Engineer: The target is a DUF2634 domain-containing protein from Ruminiclostridium: MEIEDFVLDDHYYETEAEGVLVKIHKDSMNQNTVAYANKILDLYFYKKPEIIEYILNYCVLDFYEGNYNRDEILERLKEADIEIVNDRWGCLSWKKHDLDEHIIQVEFNDEMQLSYVSIES

The starting nanobody is: QVQLVESGGGLVQAGGSLRLSCAASGATFGKLLITWFRQAPGKEREFVAAVFPPGDNPTYLPSVKGRFTISRDNAKNTVYLQMSSLKPEDTAVYYCGGARMGIRKSREEPDYWGQGTQVTVSS

This is the structural model for those sequences.
């Protein structure tokens, strides 16, 4: 992705790359955050099985207990959006999943070290 | 319910070291975000360090980074705070808190609290 690929939409500069919506907070947009976004996109695809395992084990299985099992969640989860807050951290968001109206998010820092998993309304 | 028990506090001279332990009961320990807080007399409780499951992403208060290390032993249901290069301003009651990840809450509002352990650093 190049800085010129991003289009401002409200509070975010947005583009689609490799089927993934990538958003950078407009106040943080520069060449460094675009470089970070490119690194995160590569790490997302490389680490995707580990990322999915993390969110399932530490939040999503418990939240959907009684409604969906592991296999049903995996079938319905779909692709994440990438949100870059600055050149050090951001989050992955599953908004377009076929589970319900909640947003599943996981925060990451540095080299895609995963941290807080949350369910948003 | 999860119960958290802190230990390892005490009196130490400046420049010294202590290791605090936060032992948890319950099968859900491995899924908890564990946070250390401290509270000095007359001050508000402050964040010190946190470790996300399974234990490979610690975060720190800037003033303790490089001096304190948080670590997690899921086999023992225990989180450790290794404190080194201790200063008089580190004097406080240290608390561990535990939170399950889910519907987003304030990070200063753990679901479970320990009773605290006193750390006193003399000059």
């Amino acid at each position: 992705m190049e800085i010129e690929d991003f289009v401002l939409d409200d509070h975010y500069y947005e583009t689609e790359a490799e089927g993934v919506l990538v958003k950078i907070h407009k106040d943080s947009m520069n060449q460094n955050t675009v470089a970070y976004a490119n690194k995160i996109l590569d790490l997302y695809f490389y680490k995707k099985p580990e990322i999915i395992e993390y969110i399932l084990n530490y939040c999503v299985l418990d939240f959907y207990e009684g409604n969906y099992n592991r296999d049903e969640i995996l079938e319905r989860l779909k692709e994440a959006d990438i949100e870059i807050v600055n050149d050090r951290w951001g989050c992955l968001s599953w908004k377009k999943h076929d589970l319900d109206e909640h947003i599943i998010q996981v925060e990451f820092n540095d080299e895609m070290q995963l941290s807080y998993v949350s369910i948003e309304s | 319910q999860v119960q958290l028990v802190e230990s390892g506090g005490g009196l130490v001279q400046a420049g010294g070291s202590l290791r605090l332990s936060c032992a948890a009961s319950g099968a859900t320990f491995g899924k908890l975000l564990i946070t250390w807080f401290r509270q000095a007399p007359g001050k508000e409780r402050e964040f010190v360090a946190a470790v996300f499951p399974p234990g490979d992403n610690p975060t720190y208060l800037p003033s303790v980074k490089g001096r304190f290390t948080i670590s997690r032993d899921n086999a023992k249901n225990t989180v450790y705070l290794q404190m080194s290069s201790l200063k008089p301003e580190d004097t406080a009651v240290y608390y561990c808190g535990g939170a399950r990840m889910g519907i987003r809450k304030s990070r200063e509002e753990p679901d479970y609290w320990g009773q605290g352990t006193q750390v006193t650093v003399s000059s």

How does it sit?

Analyst: All structures and binding effects here come from computation, not experiment, and numbering runs sequentially along each chain. The binder's Lys31 and CDR2 prolines meet the target's helical Tyr58. CDR2 and CDR3 also line the target strand from Gln113 to Glu120, with binder arginines pairing with target Glu107.

Engineer: The first variant puts glycines in place of Asp56 and Asn57 in CDR2, lysine in place of Arg104 and arginine in place of Lys105 in CDR3.

Analyst: Asp56 has no lasting contact. On the target, Asn57 hydrogen-bonds to the Gln113 and Leu114 backbone, Arg104 pairs with Glu107, and Lys105 grazes Tyr116. The set is predicted to boost binding and becomes the working design. Gly57 bonds backbone to backbone with target Leu114, binder Pro54 gains a backbone bond to target Tyr58, and Arg105 pairs with target Glu107 and Glu120 as Lys104 disengages. The glycines may let CDR2 settle closer, but no single change can be credited.

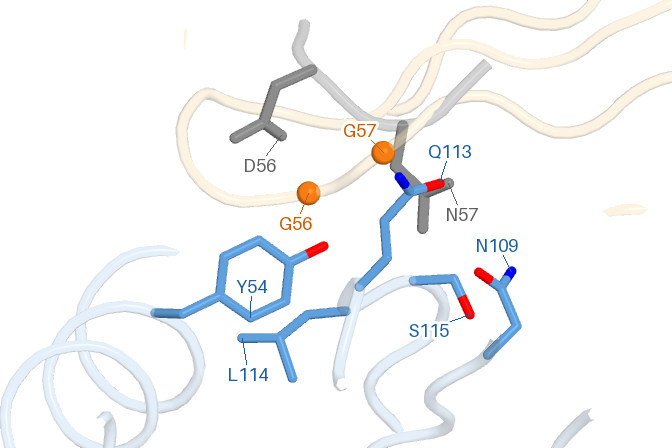
Glycines replacing Asp56 and Asn57 near target Tyr54, Gln113 and Leu114, with old side chains gray, new orange and the target blue. The close-ups each come from a single predicted structure, whose polar contacts are dashed; the text counts only contacts that most of the models share.

Engineer: What about histidine in place of Gly57?

Analyst: Gly57 holds that backbone bond to target Leu114. Histidine is predicted to diminish binding sharply. It rests against target Gln113, and the Leu114 bond disappears, probably because the ring displaces the loop.

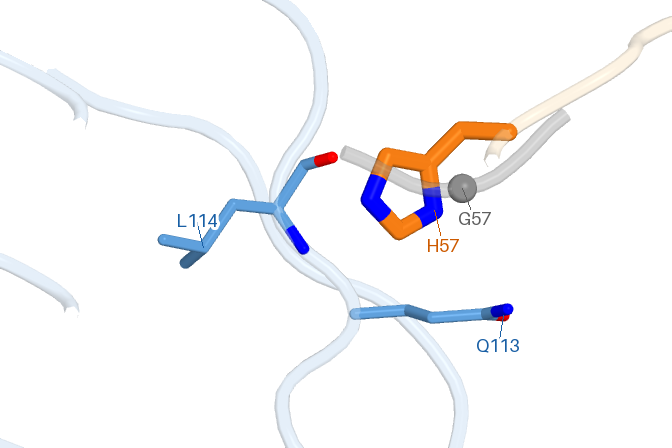
Histidine replacing Gly57, by target Gln113 and Leu114.

Engineer: Glutamine in place of Ala99, in CDR3?

Analyst: Ala99 makes no stable target contact. The variant is predicted to bind better and is kept. Glutamine makes none either, but binder Lys104 now meets target Glu120 and bonds to the Ile119 backbone, suggesting an indirect effect on loop shape.

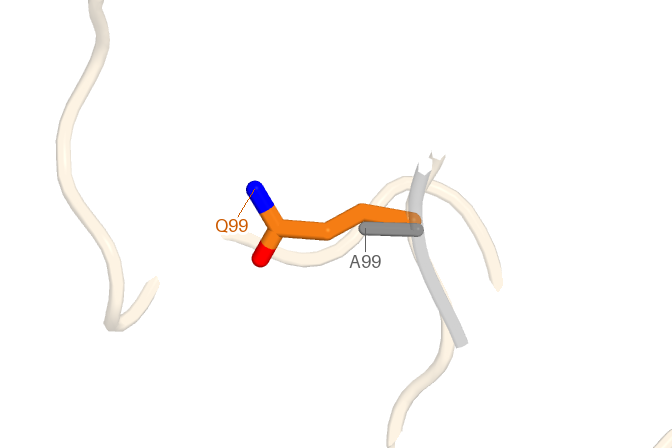
Glutamine replacing Ala99, with no target residue nearby.

Engineer: And asparagine back in place of Gly57?

Analyst: The glycine still bonds to target Leu114. Reverting is predicted to be harmful. Asparagine hydrogen-bonds to target Asn109, but the backbone bonds from binder positions 54, 57 and 58 go. A close backbone fit seems worth more than the new bond.

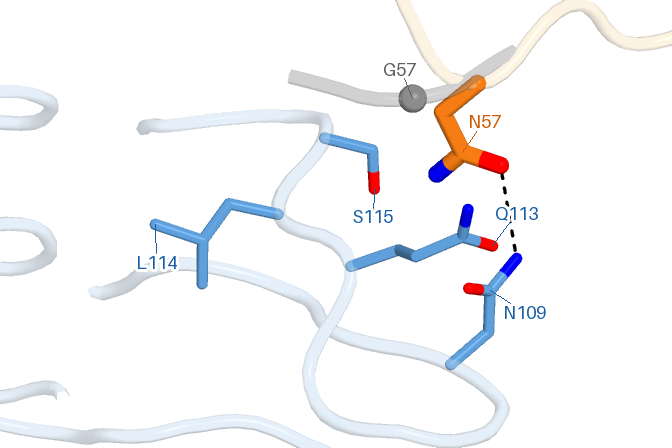
Asparagine replacing Gly57, by target Asn109, Gln113 and Leu114.

Engineer: Leucine in place of Gly30, in CDR1?

Analyst: Gly30 only brushes target Tyr58. The change is predicted to be harmless, without benefit, and is not kept. Leucine stays just as peripheral.

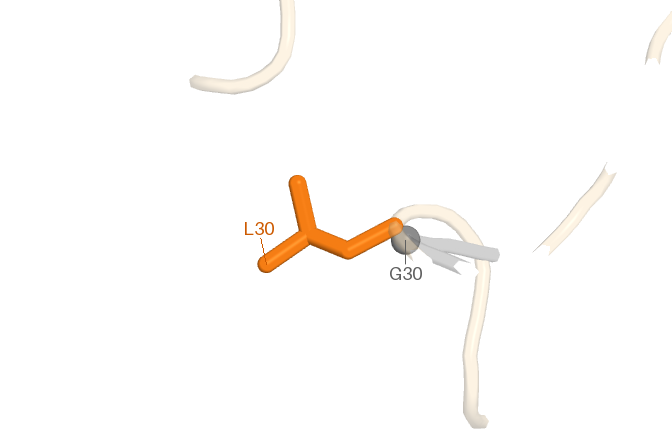
Leucine replacing Gly30, with no target residue close enough to draw.

Engineer: Histidine in place of Phe52, in CDR2?

Analyst: Phe52 lies against target Ser115 and Tyr116. This variant is predicted to bind far worse. No reliable placement emerges; a smaller, more polar ring presumably covers that surface poorly.

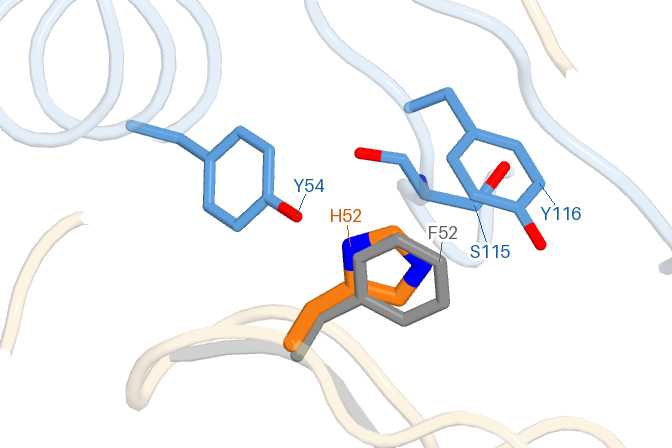
Histidine replacing Phe52, by target Tyr54, Ser115 and Tyr116.

Engineer: Asparagine in place of Gly102, in CDR3?

Analyst: Gly102 pairs its backbone with target Ile119. Asparagine is predicted to be very harmful. It merely grazes target Cys59 and loses the pairing, which suggests there is little room for a side chain.

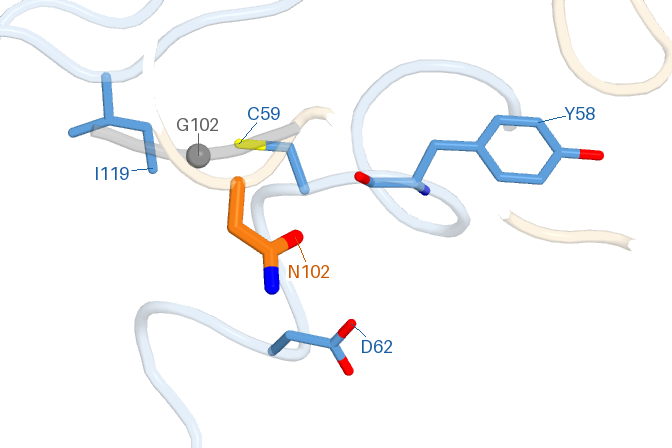
Asparagine replacing Gly102, among target Tyr58, Cys59, Asp62 and Ile119.

Engineer: Aspartate in place of the binder's Glu109?

Analyst: This CDR3 residue has no persistent partner on the target. Shortening it is predicted to be helpful, so aspartate joins the working design. It finds no partner either, and the contacts leave the gain unexplained.

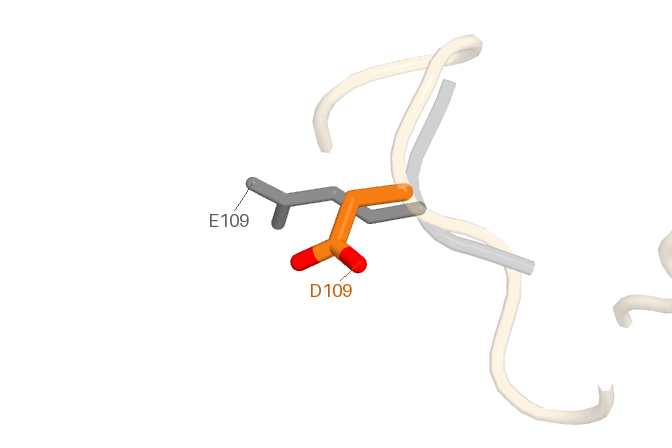
Aspartate replacing Glu109, with no target residue nearby.

Engineer: What of aspartate in place of Gly56, proline in place of Met101, arginine in place of Lys104 and alanine in place of Pro110, together?

Analyst: On the target, Gly56 skims Tyr54 and Leu114, Met101 contacts Tyr116 and Val117, and Lys104 engages Ser118 through Glu120. Pro110 stands clear. The combination is predicted to diminish binding greatly, leaving the complex's arrangement uncertain. Proline could distort CDR3, but the blame cannot be apportioned.

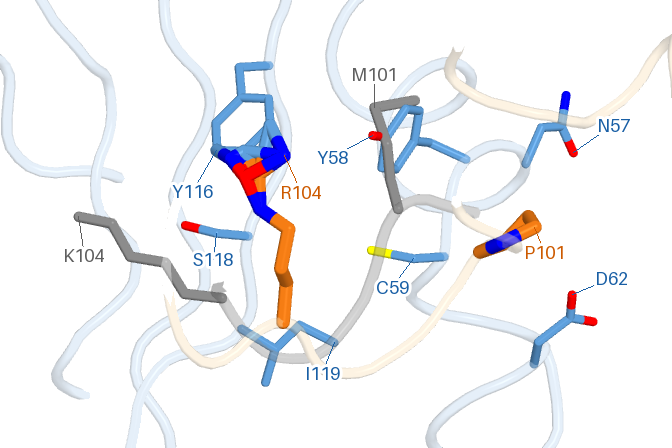
Proline replacing Met101 and arginine replacing Lys104, near target Tyr58, Tyr116 and Ile119.

Engineer: Aspartate in place of Gly57?

Analyst: Again the starting point is glycine's backbone bond to target Leu114. The variant is predicted to bind much worse. Aspartate hydrogen-bonds to target Asn109 and Ser115 but sacrifices the same backbone bonds as asparagine. Bulk is the likely shared problem, and the target's nearby Asp110 and Glu111 may add repulsion.

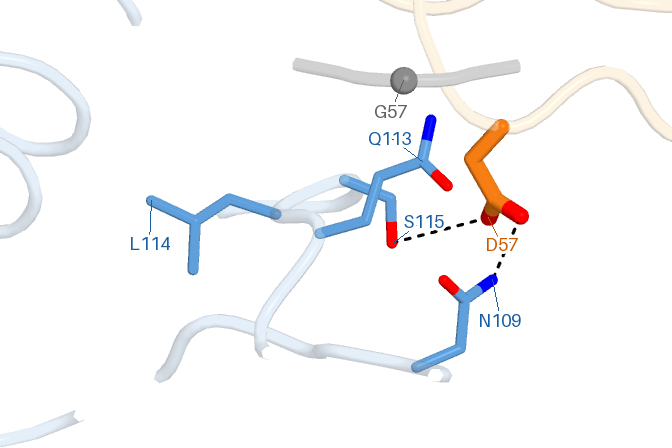
Aspartate replacing Gly57, by target Asn109, Leu114 and Ser115.

Engineer: Now methionine in place of Leu33, serine in place of Gly56, and threonines in place of Gly102 and Ile103?

Analyst: On the target, Leu33 touches Tyr116, Gly56 skims Tyr54 and Leu114, Gly102 bonds to Ile119, and Ile103 nestles against Phe63 and Ile119. Together the changes are predicted to be strongly harmful. Met33 keeps its contact and Ser56 bonds to the target's Leu114 backbone, but both threonines lose their hold on target Ile119. That fits crowding at position 102, though the others may contribute.

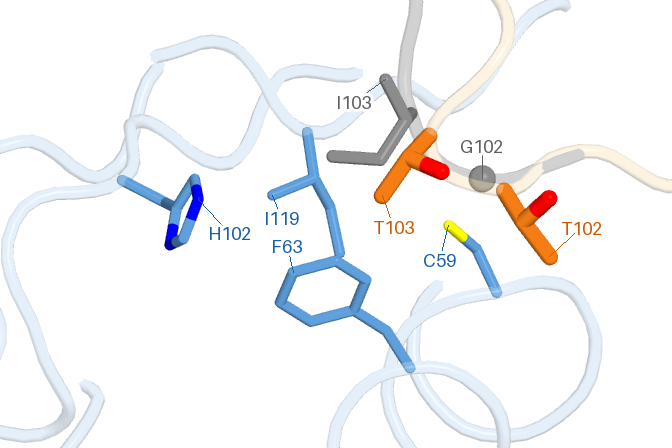
Threonines replacing Gly102 and Ile103, by target Cys59, Phe63 and Ile119.

Engineer: Arginine in place of Gly30?

Analyst: That glycine sits at the fringe of target Tyr58. Predicted binding is about level, so the working design stands. Arginine also just brushes the ring. Binder Pro54 loses its backbone bond, which suggests that bond alone is not decisive.

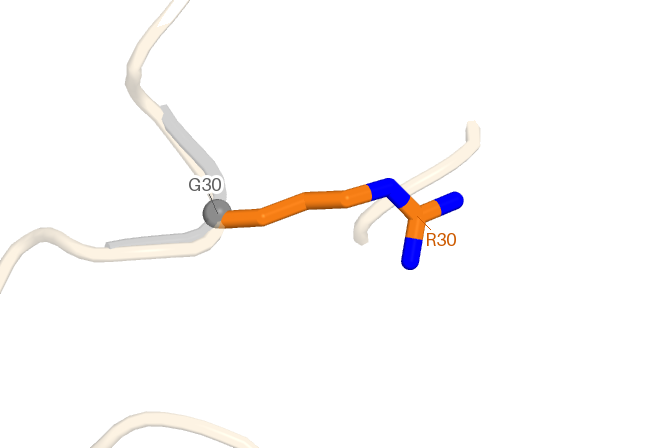
Arginine replacing Gly30, with no target residue close enough to draw.

Engineer: Phenylalanine in place of Gly102?

Analyst: Glycine supplies the backbone link to target Ile119. The ring is predicted to diminish binding severely. It contacts target Cys59 and Asp62, but the link goes and binder Ile103 leaves Ile119. Like asparagine, it probably props the loop off the strand.

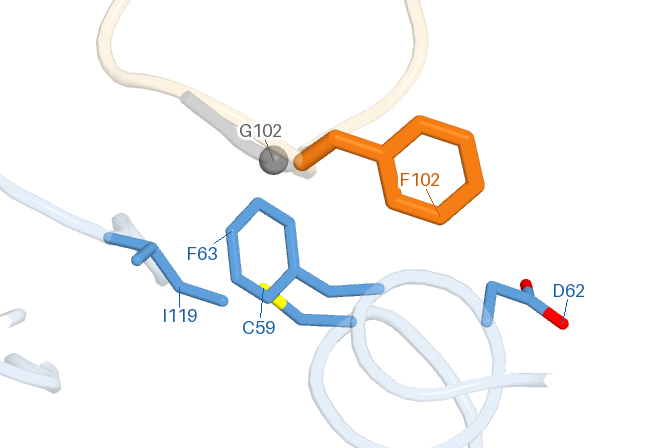
Phenylalanine replacing Gly102, among target Cys59, Asp62, Phe63 and Ile119.

Engineer: Tryptophan in place of Pro53, in CDR2?

Analyst: Pro53 leans on target Tyr58. With tryptophan, the design is predicted to bind far worse. It spreads over target Tyr54, Asn57 and Tyr58, yet binder Lys31 leaves Tyr58 and binder Pro54 and Pro58 lose backbone bonds. The added surface apparently costs the surrounding fit.

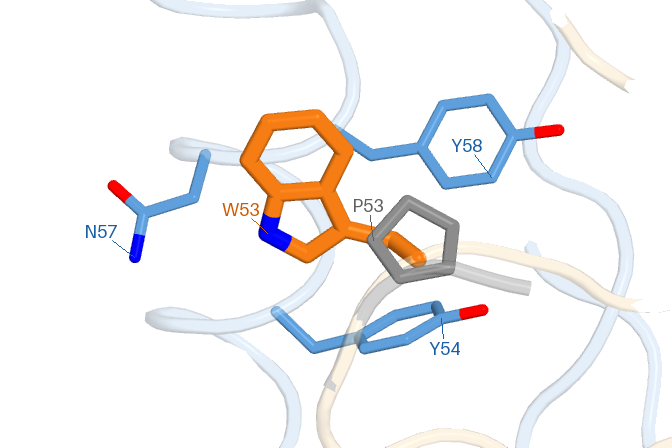
Tryptophan replacing Pro53, by target Tyr54, Asn57 and Tyr58.

Engineer: Valine in place of Leu33, in CDR1?

Analyst: Leu33 presses against target Tyr116. Valine is predicted to boost binding and is carried forward. It hardly reaches Tyr116, but the binder's framework Lys65 gains salt bridges to target Asp110 and Glu111, and binder Pro58 shifts its backbone bond from target Gln113 to Asn109. Less bulk may let the nanobody reseat.

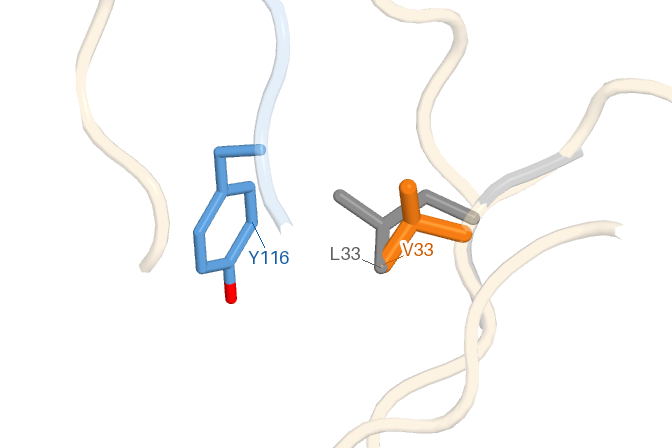
Valine replacing Leu33, by target Tyr116.

Engineer: Asparagine in place of Lys104?

Analyst: Lys104 touches target Ser118, bonds to the Ile119 backbone and forms a salt bridge with Glu120. The change is predicted to be roughly neutral and is not adopted. Asparagine only grazes target Ile119, so lysine's contacts seem dispensable, perhaps because exposed salt bridges compete with water.

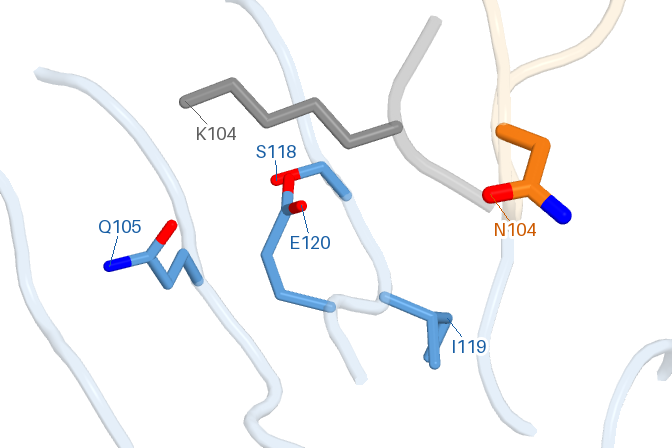
Asparagine replacing Lys104, by target Ser118, Ile119 and Glu120.

Engineer: And alanine in place of Gly55, leucine in place of Gly57, serine in place of Gly102 and histidine in place of Arg107?

Analyst: On the target, Gly55 skims Tyr54 and Leu114, Gly57 and Gly102 bond to Leu114 and Ile119, and Arg107 pairs with Glu107 beside Tyr116. This set is predicted to be very harmful, and the model cannot place it with confidence. Filling positions 57 and 102 is a plausible cause, though neither is isolated here.

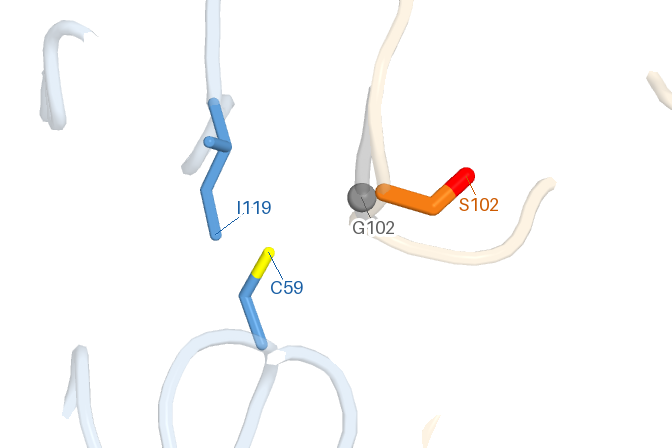
Serine replacing Gly102, by target Cys59 and Ile119.

Engineer: Which design comes out best?

Analyst: The one with Val33, Gly56, Gly57, Gln99, Lys104, Arg105 and Asp109. It has a confidently modelled interface and is predicted to bind far better than the start.

Its sequence is: QVQLVESGGGLVQAGGSLRLSCAASGATFGKLVITWFRQAPGKEREFVAAVFPPGGGPTYLPSVKGRFTISRDNAKNTVYLQMSSLKPEDTAVYYCGGQRMGIKRSREDPDYWGQGTQVTVSS

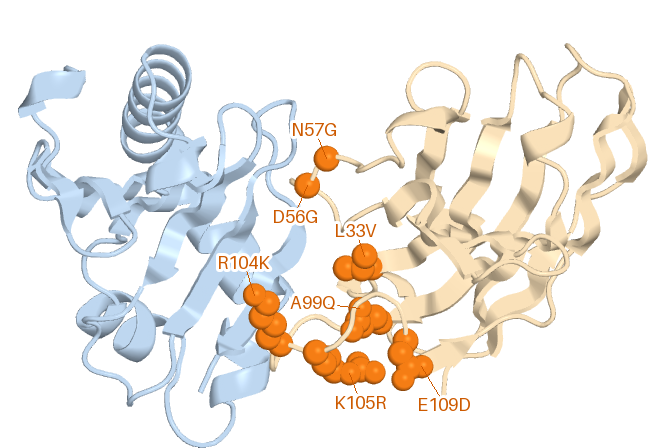
The final complex, target pale blue and binder pale orange, with changed side chains as orange spheres.

Engineer: So what does this target want?

Analyst: The predictions favor close backbone pairing, with glycines at binder positions 57 and 102 meeting target Leu114 and Ile119. Around them, they favor nonpolar side chains that fit: Phe52 and Met101 by target Tyr116, compact Pro53 on Tyr58, Ile103 by Phe63, and the smaller valine at binder position 33. Basic residues complement the target's acids, with Lys31 and Arg100 at Asp62, Lys65 at Asp110 and Glu111, and Arg107 at Glu107, though none is varied alone. Binder positions 30 and 104 look tolerant, while 99 and 109 can help without touching the target. The predictions disfavor histidine at binder position 52, tryptophan at 53, and side chains at 57 or 102, even ones that make new contacts.